# A nanobody against a leucine-rich repeat protein from Bacteroides thetaiotaomicron

Target: ANNNRIDSSPFQNCINLKSIVLPPNIFNIALRFLANTKISKILIPKSVGLCDVATFKNCVNLTSIVFEDGGDVPLYVGGDLWLENTQVTILVLPFKTYRIRGYWRRGSNLNTLYVKSTIPPILEHGWGDNPDTCDLYVPIGCKEVYASATNWGSFRTITEYDFDLNPNNVH

Starting nanobody: EVQLVESGGGLVQAGESLRLSCAASGSISDIGVMGWYRQPPGKQREGVAAINYRGYTKYAESVKGRFAISKANAKNTVYLQMNSLRPEDTAVYYCKVLTRFHRYWGQGTQVTVSS

A model of the two together, with the target as the first chain:
Amino acid sequence: ANNNRIDSSPFQNCINLKSIVLPPNIFNIALRFLANTKISKILIPKSVGLCDVATFKNCVNLTSIVFEDGGDVPLYVGGDLWLENTQVTILVLPFKTYRIRGYWRRGSNLNTLYVKSTIPPILEHGWGDNPDTCDLYVPIGCKEVYASATNWGSFRTITEYDFDLNPNNVH
Amino acid sequence: EVQLVESGGGLVQAGESLRLSCAASGSISDIGVMGWYRQPPGKQREGVAAINYRGYTKYAESVKGRFAISKANAKNTVYLQMNSLRPEDTAVYYCKVLTRFHRYWGQGTQVTVSS
Repeated sequence: ANNNRIDSSPFQNCINLKSIVLPPNIFNIALRFLANTKISKILIPKSVGLCDVATFKNCVNLTSIVFEDGGDVPLYVGGDLWLENTQVTILVLPFKTYRIRGYWRRGSNLNTLYVKSTIPPILEHGWGDNPDTCDLYVPIGCKEVYASATNWGSFRTITEYDFDLNPNNVH
Repeated sequence: EVQLVESGGGLVQAGESLRLSCAASGSISDIGVMGWYRQPPGKQREGVAAINYRGYTKYAESVKGRFAISKANAKNTVYLQMNSLRPEDTAVYYCKVLTRFHRYWGQGTQVTVSS
């Protein structure tokens, strides 16, 4: 059987790494996988079920994380330091997002979050800050379920967005 | 594999009513949103109505007060009651079902409203 896991952090601290193409059947993106690299963008294949703690920590040039839609596995993202010191201001989480772990946006520049999931993912920690500086976009028909879901109600705004009619909202 | 089976389209006169239905066949779970889109002749596809798993509904402004979306959870079926139809409601109507992990579209059913 093919080994579709990367269980180590082979590119952590590769300070000159500017681009990478992940294998299309990869399942697990391990702890600190790309930490401290110079990547500017990355595509996360639809096969991924876990994008782990501190994956993008200190990726100081990173502006774009694109999650490929589709696939059959629930997606776990986040964890502490996941976006720390990146330039990602807009993040689009894919349809299959199931859980957002830990203090995933602490130390980040994130101000806009799109979540394609029609059933709110488990959001492990809310923000106690008031006012929060991050705006939330959710699917048509989902505003009320997100507003009442644990930890989701603290975003600055919650706005319905039609992802089927406006698919190119991330670059 | 899940398939959406649409029915209820046709030709009607302005002012009349139609009821569209869309049933999900096969094993389906965790339905989050069900809805209807339409594509008028020569125009882009547009949203019409949606209903979520807690029963909240949304409507396009052009159909509010005339159209009503509903669902039968036990049958995994969504309905669109279209009253006071107008020629501008002429379109191919598409059912959409969004689950936790999958997105399904129907093949469309034609609704034609003659003046």

The site combines a helix (Glu144, Val145, Ser148), loops bearing Phe95, Thr118 and Ile119, and an acidic stretch (Glu160, Asp162, Asp164). Numbering is sequential along each chain, without an antibody scheme. All structures and effects here are computed, so real binding may differ.

## The CDR loops and the acidic stretch

Q: Is Y56F+K96Q tolerated without loss of predicted affinity?

A: No, predicted affinity falls. In CDR2, Phe56 lies against the target's Glu144 as tyrosine does. In CDR3, Gln96 offers the target's Asp164 only a hydrogen bond where lysine forms a salt bridge. The missing charge is the likelier cause, though neither substitution is tested alone.

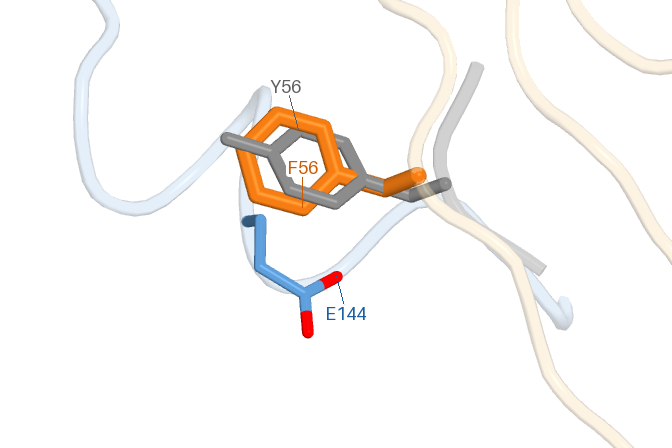
Y56F beside the target's Glu144, with the old side chain gray, the new one orange and target residues blue. Each close-up shows one of several predicted models, with close polar atoms joined by dashes; the text counts only contacts that most of the models share.

Q: Following R100I+R103K, how does the nanobody compare with the starting design?

A: It is predicted to bind far worse. In the starting CDR3, Arg100 rests on the target's Tyr98 and Ile119, and Arg103 pairs with its Asp69 and Asp164. The variant cannot be placed reliably, so its contacts are unknown. Lysine keeps the charge, making the short, branched isoleucine more suspect.

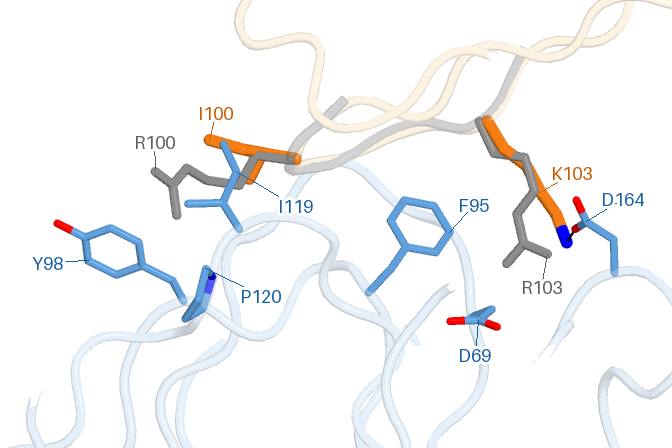
R100I+R103K near the target's Asp69, Tyr98, Ile119 and Asp164.

Q: How should V33I+N52S rank against the starting design?

A: About level in predicted binding. The larger Ile33 in CDR1 keeps the target's Thr118 and also reaches Gly141 and Cys142. Ser52 in CDR2 loses asparagine's hydrogen bond to the target's Gly141 backbone, and framework Trp105 leaves Asp164. Gains and losses may cancel, and the starting design stays.

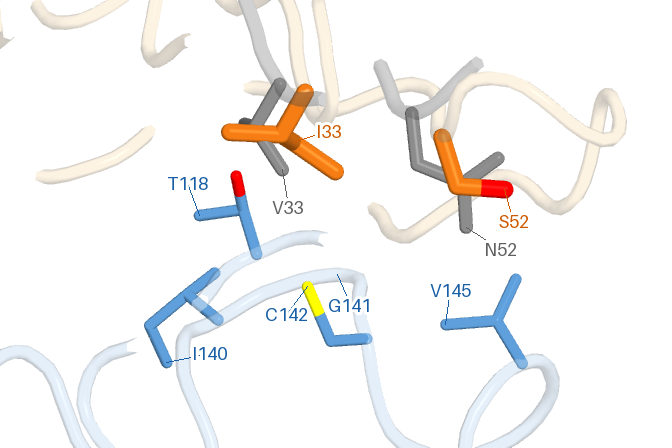
V33I+N52S near the target's Thr118, Gly141 and Cys142.

Q: Would R100V+H102S help or hurt the interaction?

A: Hurt, and badly, in the prediction. These CDR3 substitutions remove the arginine lying on the target's Tyr98 and Ile119 and the histidine hydrogen-bonded to its Asp72. No dependable binding arrangement emerges. Both variants with a short, branched residue at 100 fare poorly, suggesting that reach matters, although each carries another substitution.

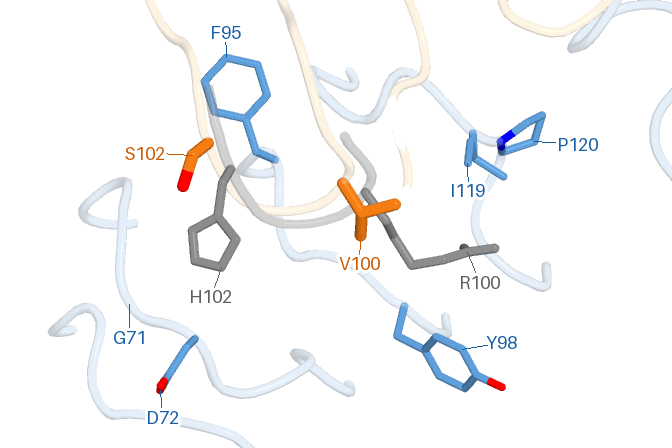
R100V+H102S near the target's Asp72, Tyr98 and Ile119.

## CDR1 and CDR2 around the helix

Q: Is D30N+Y56N tolerated without loss of predicted affinity?

A: Yes, predicted affinity even improves, making this the best design so far. Position 30 in CDR1 only grazes the target's Ile119 either way, and Asn56 keeps tyrosine's contact with Glu144. The contacts do not explain the gain. Shedding a negative charge may suit this acidic site, or a small amide may suit Glu144.

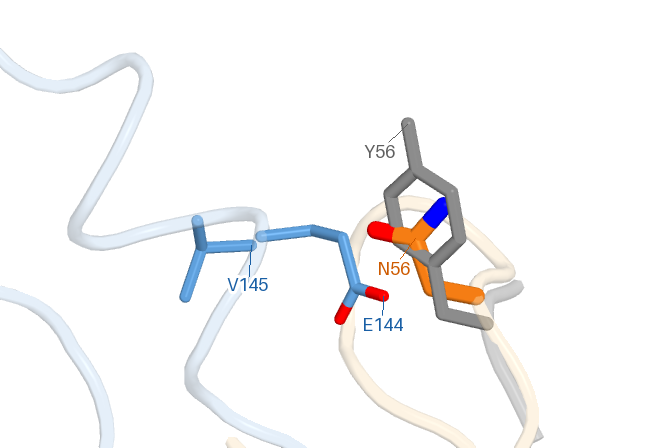
Y56N beside the target's Glu144 and Val145.

Q: Following A50S, how does the nanobody compare with the best design so far?

A: It is predicted to bind far worse. Ala50 in CDR2 brushes the target's Ile140, and serine brushes both Ile140 and Gly141. So small a shift leaves the drop unexplained, though a hydroxyl may be costly beside a nonpolar side chain. Alanine stays.

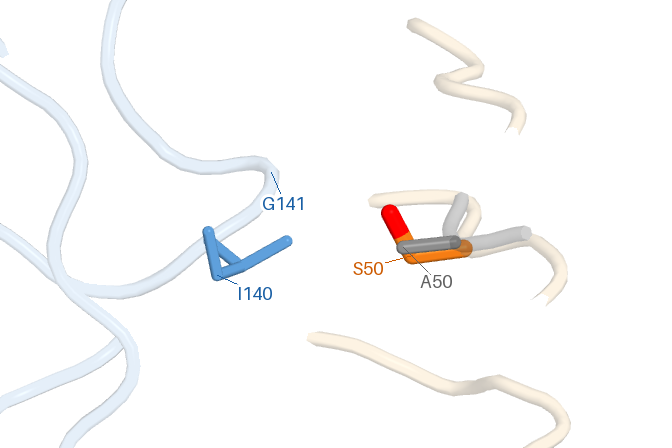
A50S beside the target's Ile140 and Gly141.

## CDR3 near Phe95 and CDR2 near Ile119

Q: How should L98D rank against the best design so far?

A: Above it in predicted binding, so it is carried forward. In CDR3, Asp98 keeps leucine's contacts with the target's Phe95 and Thr118, while the nanobody's Asn52 gains contact with Val145. The improvement comes despite a like charge near the target's Asp164. Perhaps a compact, polar residue lets the loops settle better.

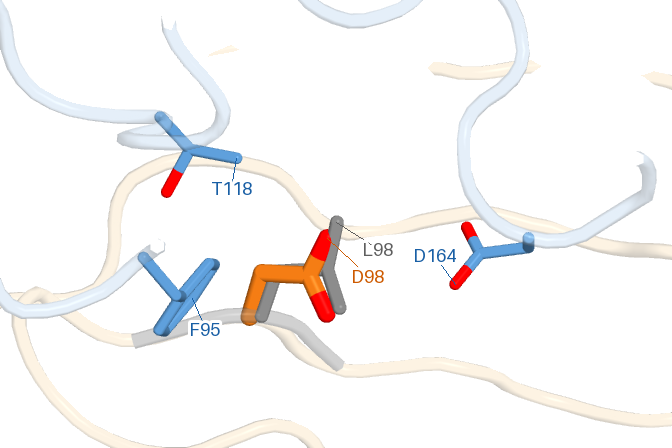
L98D among the target's Phe95, Thr118 and Asp164.

Q: Would Y53I+F101Q help or hurt the interaction?

A: Hurt considerably, as modelled. Tyr53 in CDR2 covers the target's Ile119, Pro120 and Val145, whereas isoleucine finds no lasting contact. Phe101 in CDR3 presses on the target's Pro74 and Lys96, which glutamine only skims. Framework Tyr37 also loses its hydrogen bond to Asp162 and its contact with Leu165. Broad rings probably suit these surfaces, but their contributions cannot be separated.

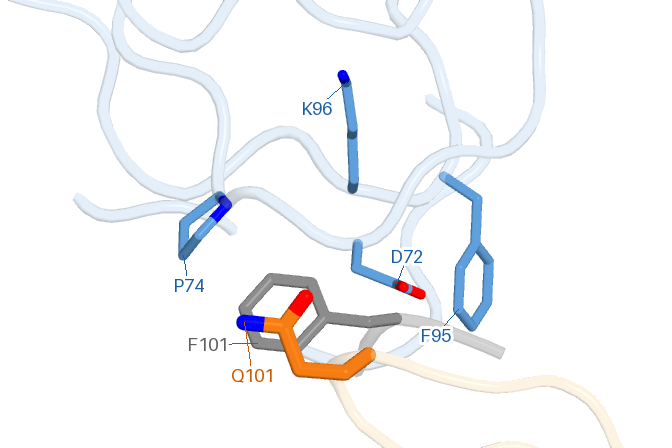
F101Q near the target's Asp72, Pro74, Phe95 and Lys96.

Q: Is G32D+Y53Q tolerated without loss of predicted affinity?

A: No, predicted affinity drops sharply, and the nanobody's placement becomes uncertain. Gly32 in CDR1 sits at the edge of the target's Thr118 and Ile119, where aspartate adds bulk and charge. Gln53 removes the ring covering Ile119, Pro120 and Val145. Either could be responsible, though both variants lacking Tyr53 do poorly.

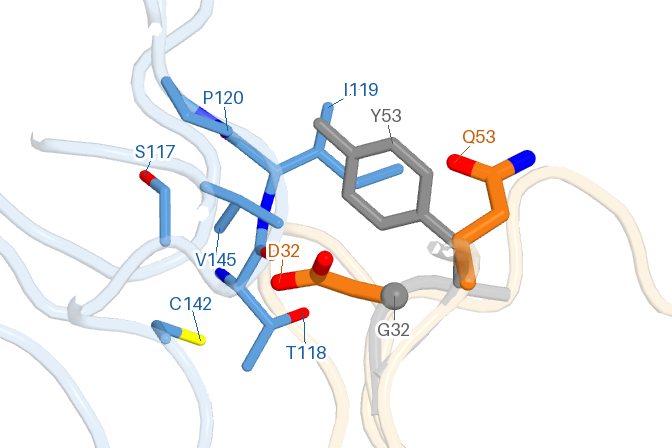
G32D+Y53Q, overlaid on the earlier design's pose, near the target's Thr118, Ile119, Pro120 and Val145.

Q: Following D98N+R103K, how does the nanobody compare with the best design so far?

A: It is predicted to bind better, and both substitutions are kept. Asn98 still touches the target's Phe95 and Thr118, but replaces the like-charge encounter with a hydrogen bond to Asp164. Lys103 retains arginine's Phe95 contact and Asp164 salt bridge, giving up the one to Asp69. The backbone of the nanobody's Thr99 gains a hydrogen bond to Thr118, while Trp105 leaves Asp164. Relief of repulsion is a plausible but unisolated cause.

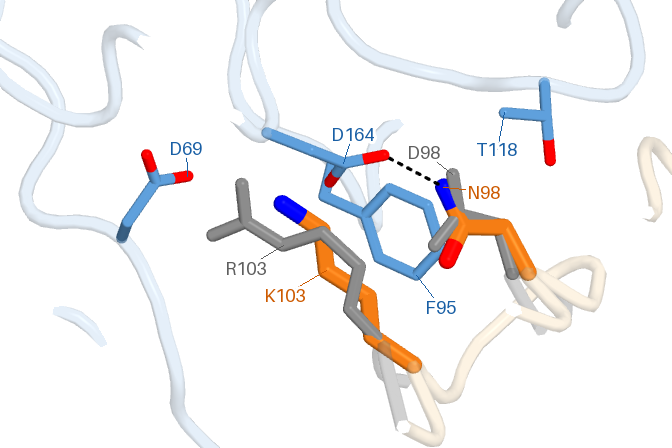
D98N+R103K near the target's Asp69, Phe95, Thr118 and Asp164.

Q: How should N56Y+N98L rank against the best design so far?

A: Far below it in predicted binding. Both positions return to their starting residues. Tyr56 still meets the target's Glu144, and Leu98 its Phe95 and Thr118, but leucine cannot hydrogen-bond to Asp164. The nanobody's Arg45, Asn52 and Lys96 also lose packing against Leu165, Val145 and Asp164 respectively, although Trp105 regains Asp164. The lost hydrogen bond and looser fit probably both contribute.

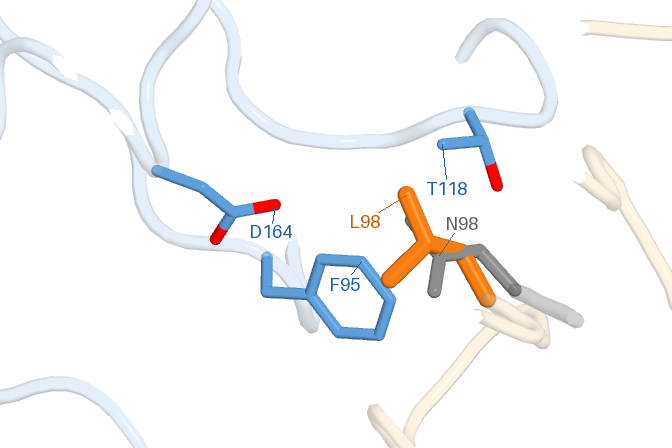
N98L among the target's Phe95, Thr118 and Asp164.

## The CDR2 tip and the flanks of CDR3

Q: Would R54L help or hurt the interaction?

A: Neither, really, as predicted binding is about the same. Leu54 in CDR2 lies on the target's Val145 as arginine does, but cannot hydrogen-bond to Ser148. That bond appears dispensable when the nonpolar contact remains. Arginine is retained.

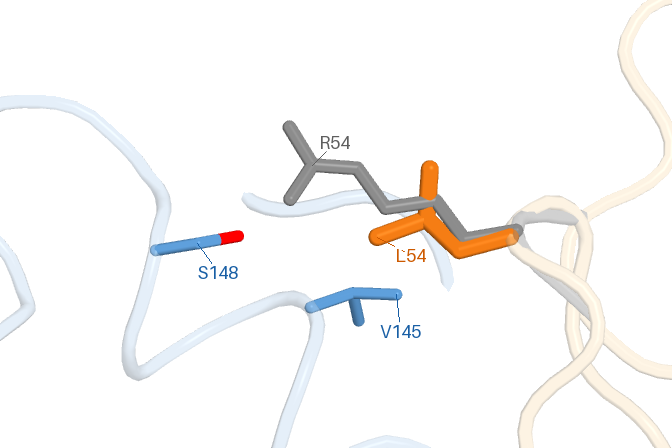
R54L beside the target's Val145 and Ser148.

Q: Is H102V+K103W tolerated without loss of predicted affinity?

A: No, the predicted loss is large, with no trustworthy model of the complex. In the best design so far, His102 only brushes the target's Phe95, while Lys103 lies against it and pairs with Asp164. Exchanging that positive charge for a bulky ring seems the likelier problem, though valine may also disturb CDR3.

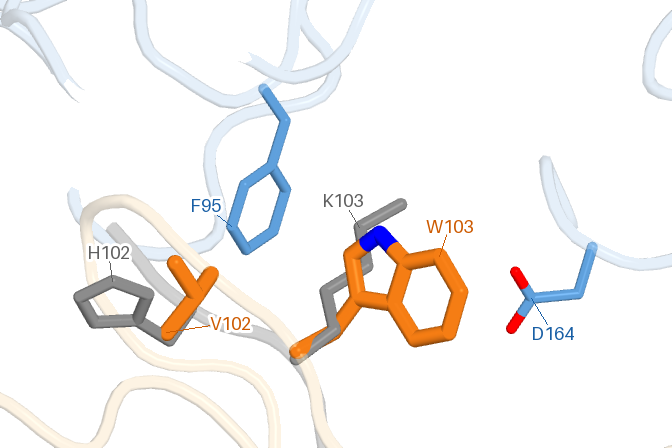
H102V+K103W near the target's Phe95 and Asp164.

Q: Following N52S+N98E, how does the nanobody compare with the best design so far?

A: It is predicted to bind far worse and has no clear position on the target. The substitutions remove the amides that hydrogen-bond to the target's Gly141 and Asp164. Ser52 is tolerated earlier alongside Ile33, so suspicion leans toward Glu98. Charge alone is an incomplete explanation, since aspartate there outranks leucine. Glutamate's extra length may crowd the site or bring its charge nearer Asp164.

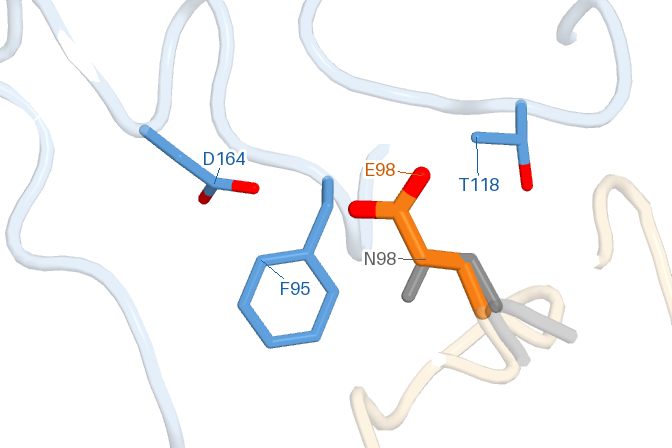
N98E among the target's Phe95, Thr118 and Asp164.

Q: How should I31R+N56Y rank against the best design so far?

A: Far below it in predicted binding. Arg31 in CDR1 makes fuller contact with the target's Ile119 than isoleucine does, and Tyr56 touches Val145 as well as Glu144, while the nanobody's Asn52 loses Val145. Both variants restoring Tyr56 lose that contact and fare poorly. The ring may therefore disturb CDR2, although it is never restored alone.

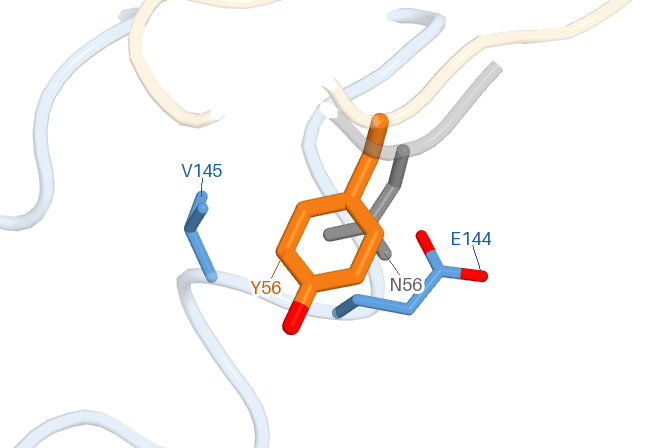
N56Y beside the target's Glu144 and Val145.

## The whole interface

The best design overall carries D30N+Y56N+L98N+R103K. It is predicted to bind far better than the start, with a confidently modelled interface.

Final nanobody: EVQLVESGGGLVQAGESLRLSCAASGSISNIGVMGWYRQPPGKQREGVAAINYRGNTKYAESVKGRFAISKANAKNTVYLQMNSLRPEDTAVYYCKVNTRFHKYWGQGTQVTVSS

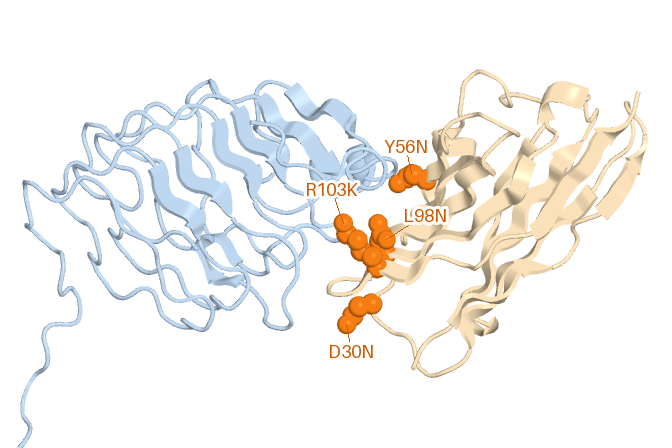
The final complex, with the target pale blue, the nanobody pale orange and side chains that differ from the start as orange spheres.

The predictions favor surrounding the target's Asp164 with complementary nanobody groups: positive charges at 96 and 103, and a compact hydrogen-bonding asparagine at 98. Along the same acidic stretch, the nanobody's Lys58 pairs with Glu160 and its Tyr37 bonds to Asp162, though neither is varied.

They also favor broad or long side chains on the neighboring surfaces: Tyr53 over the target's Ile119, Pro120 and Val145, Arg100 along its Tyr98 and Ile119, and Phe101 against its Pro74 and Lys96. Near the helix, the preferred nanobody has alanine at 50 and asparagine at 52 and 56, while position 54 accepts arginine or leucine against Val145.

The predictions argue against serine at 50. With less certainty, because these substitutions come in pairs, they also disfavor losing the rings at 53 and 101, shortening 100, neutralizing 96 or 103, placing glutamate at 98 and restoring tyrosine at 56.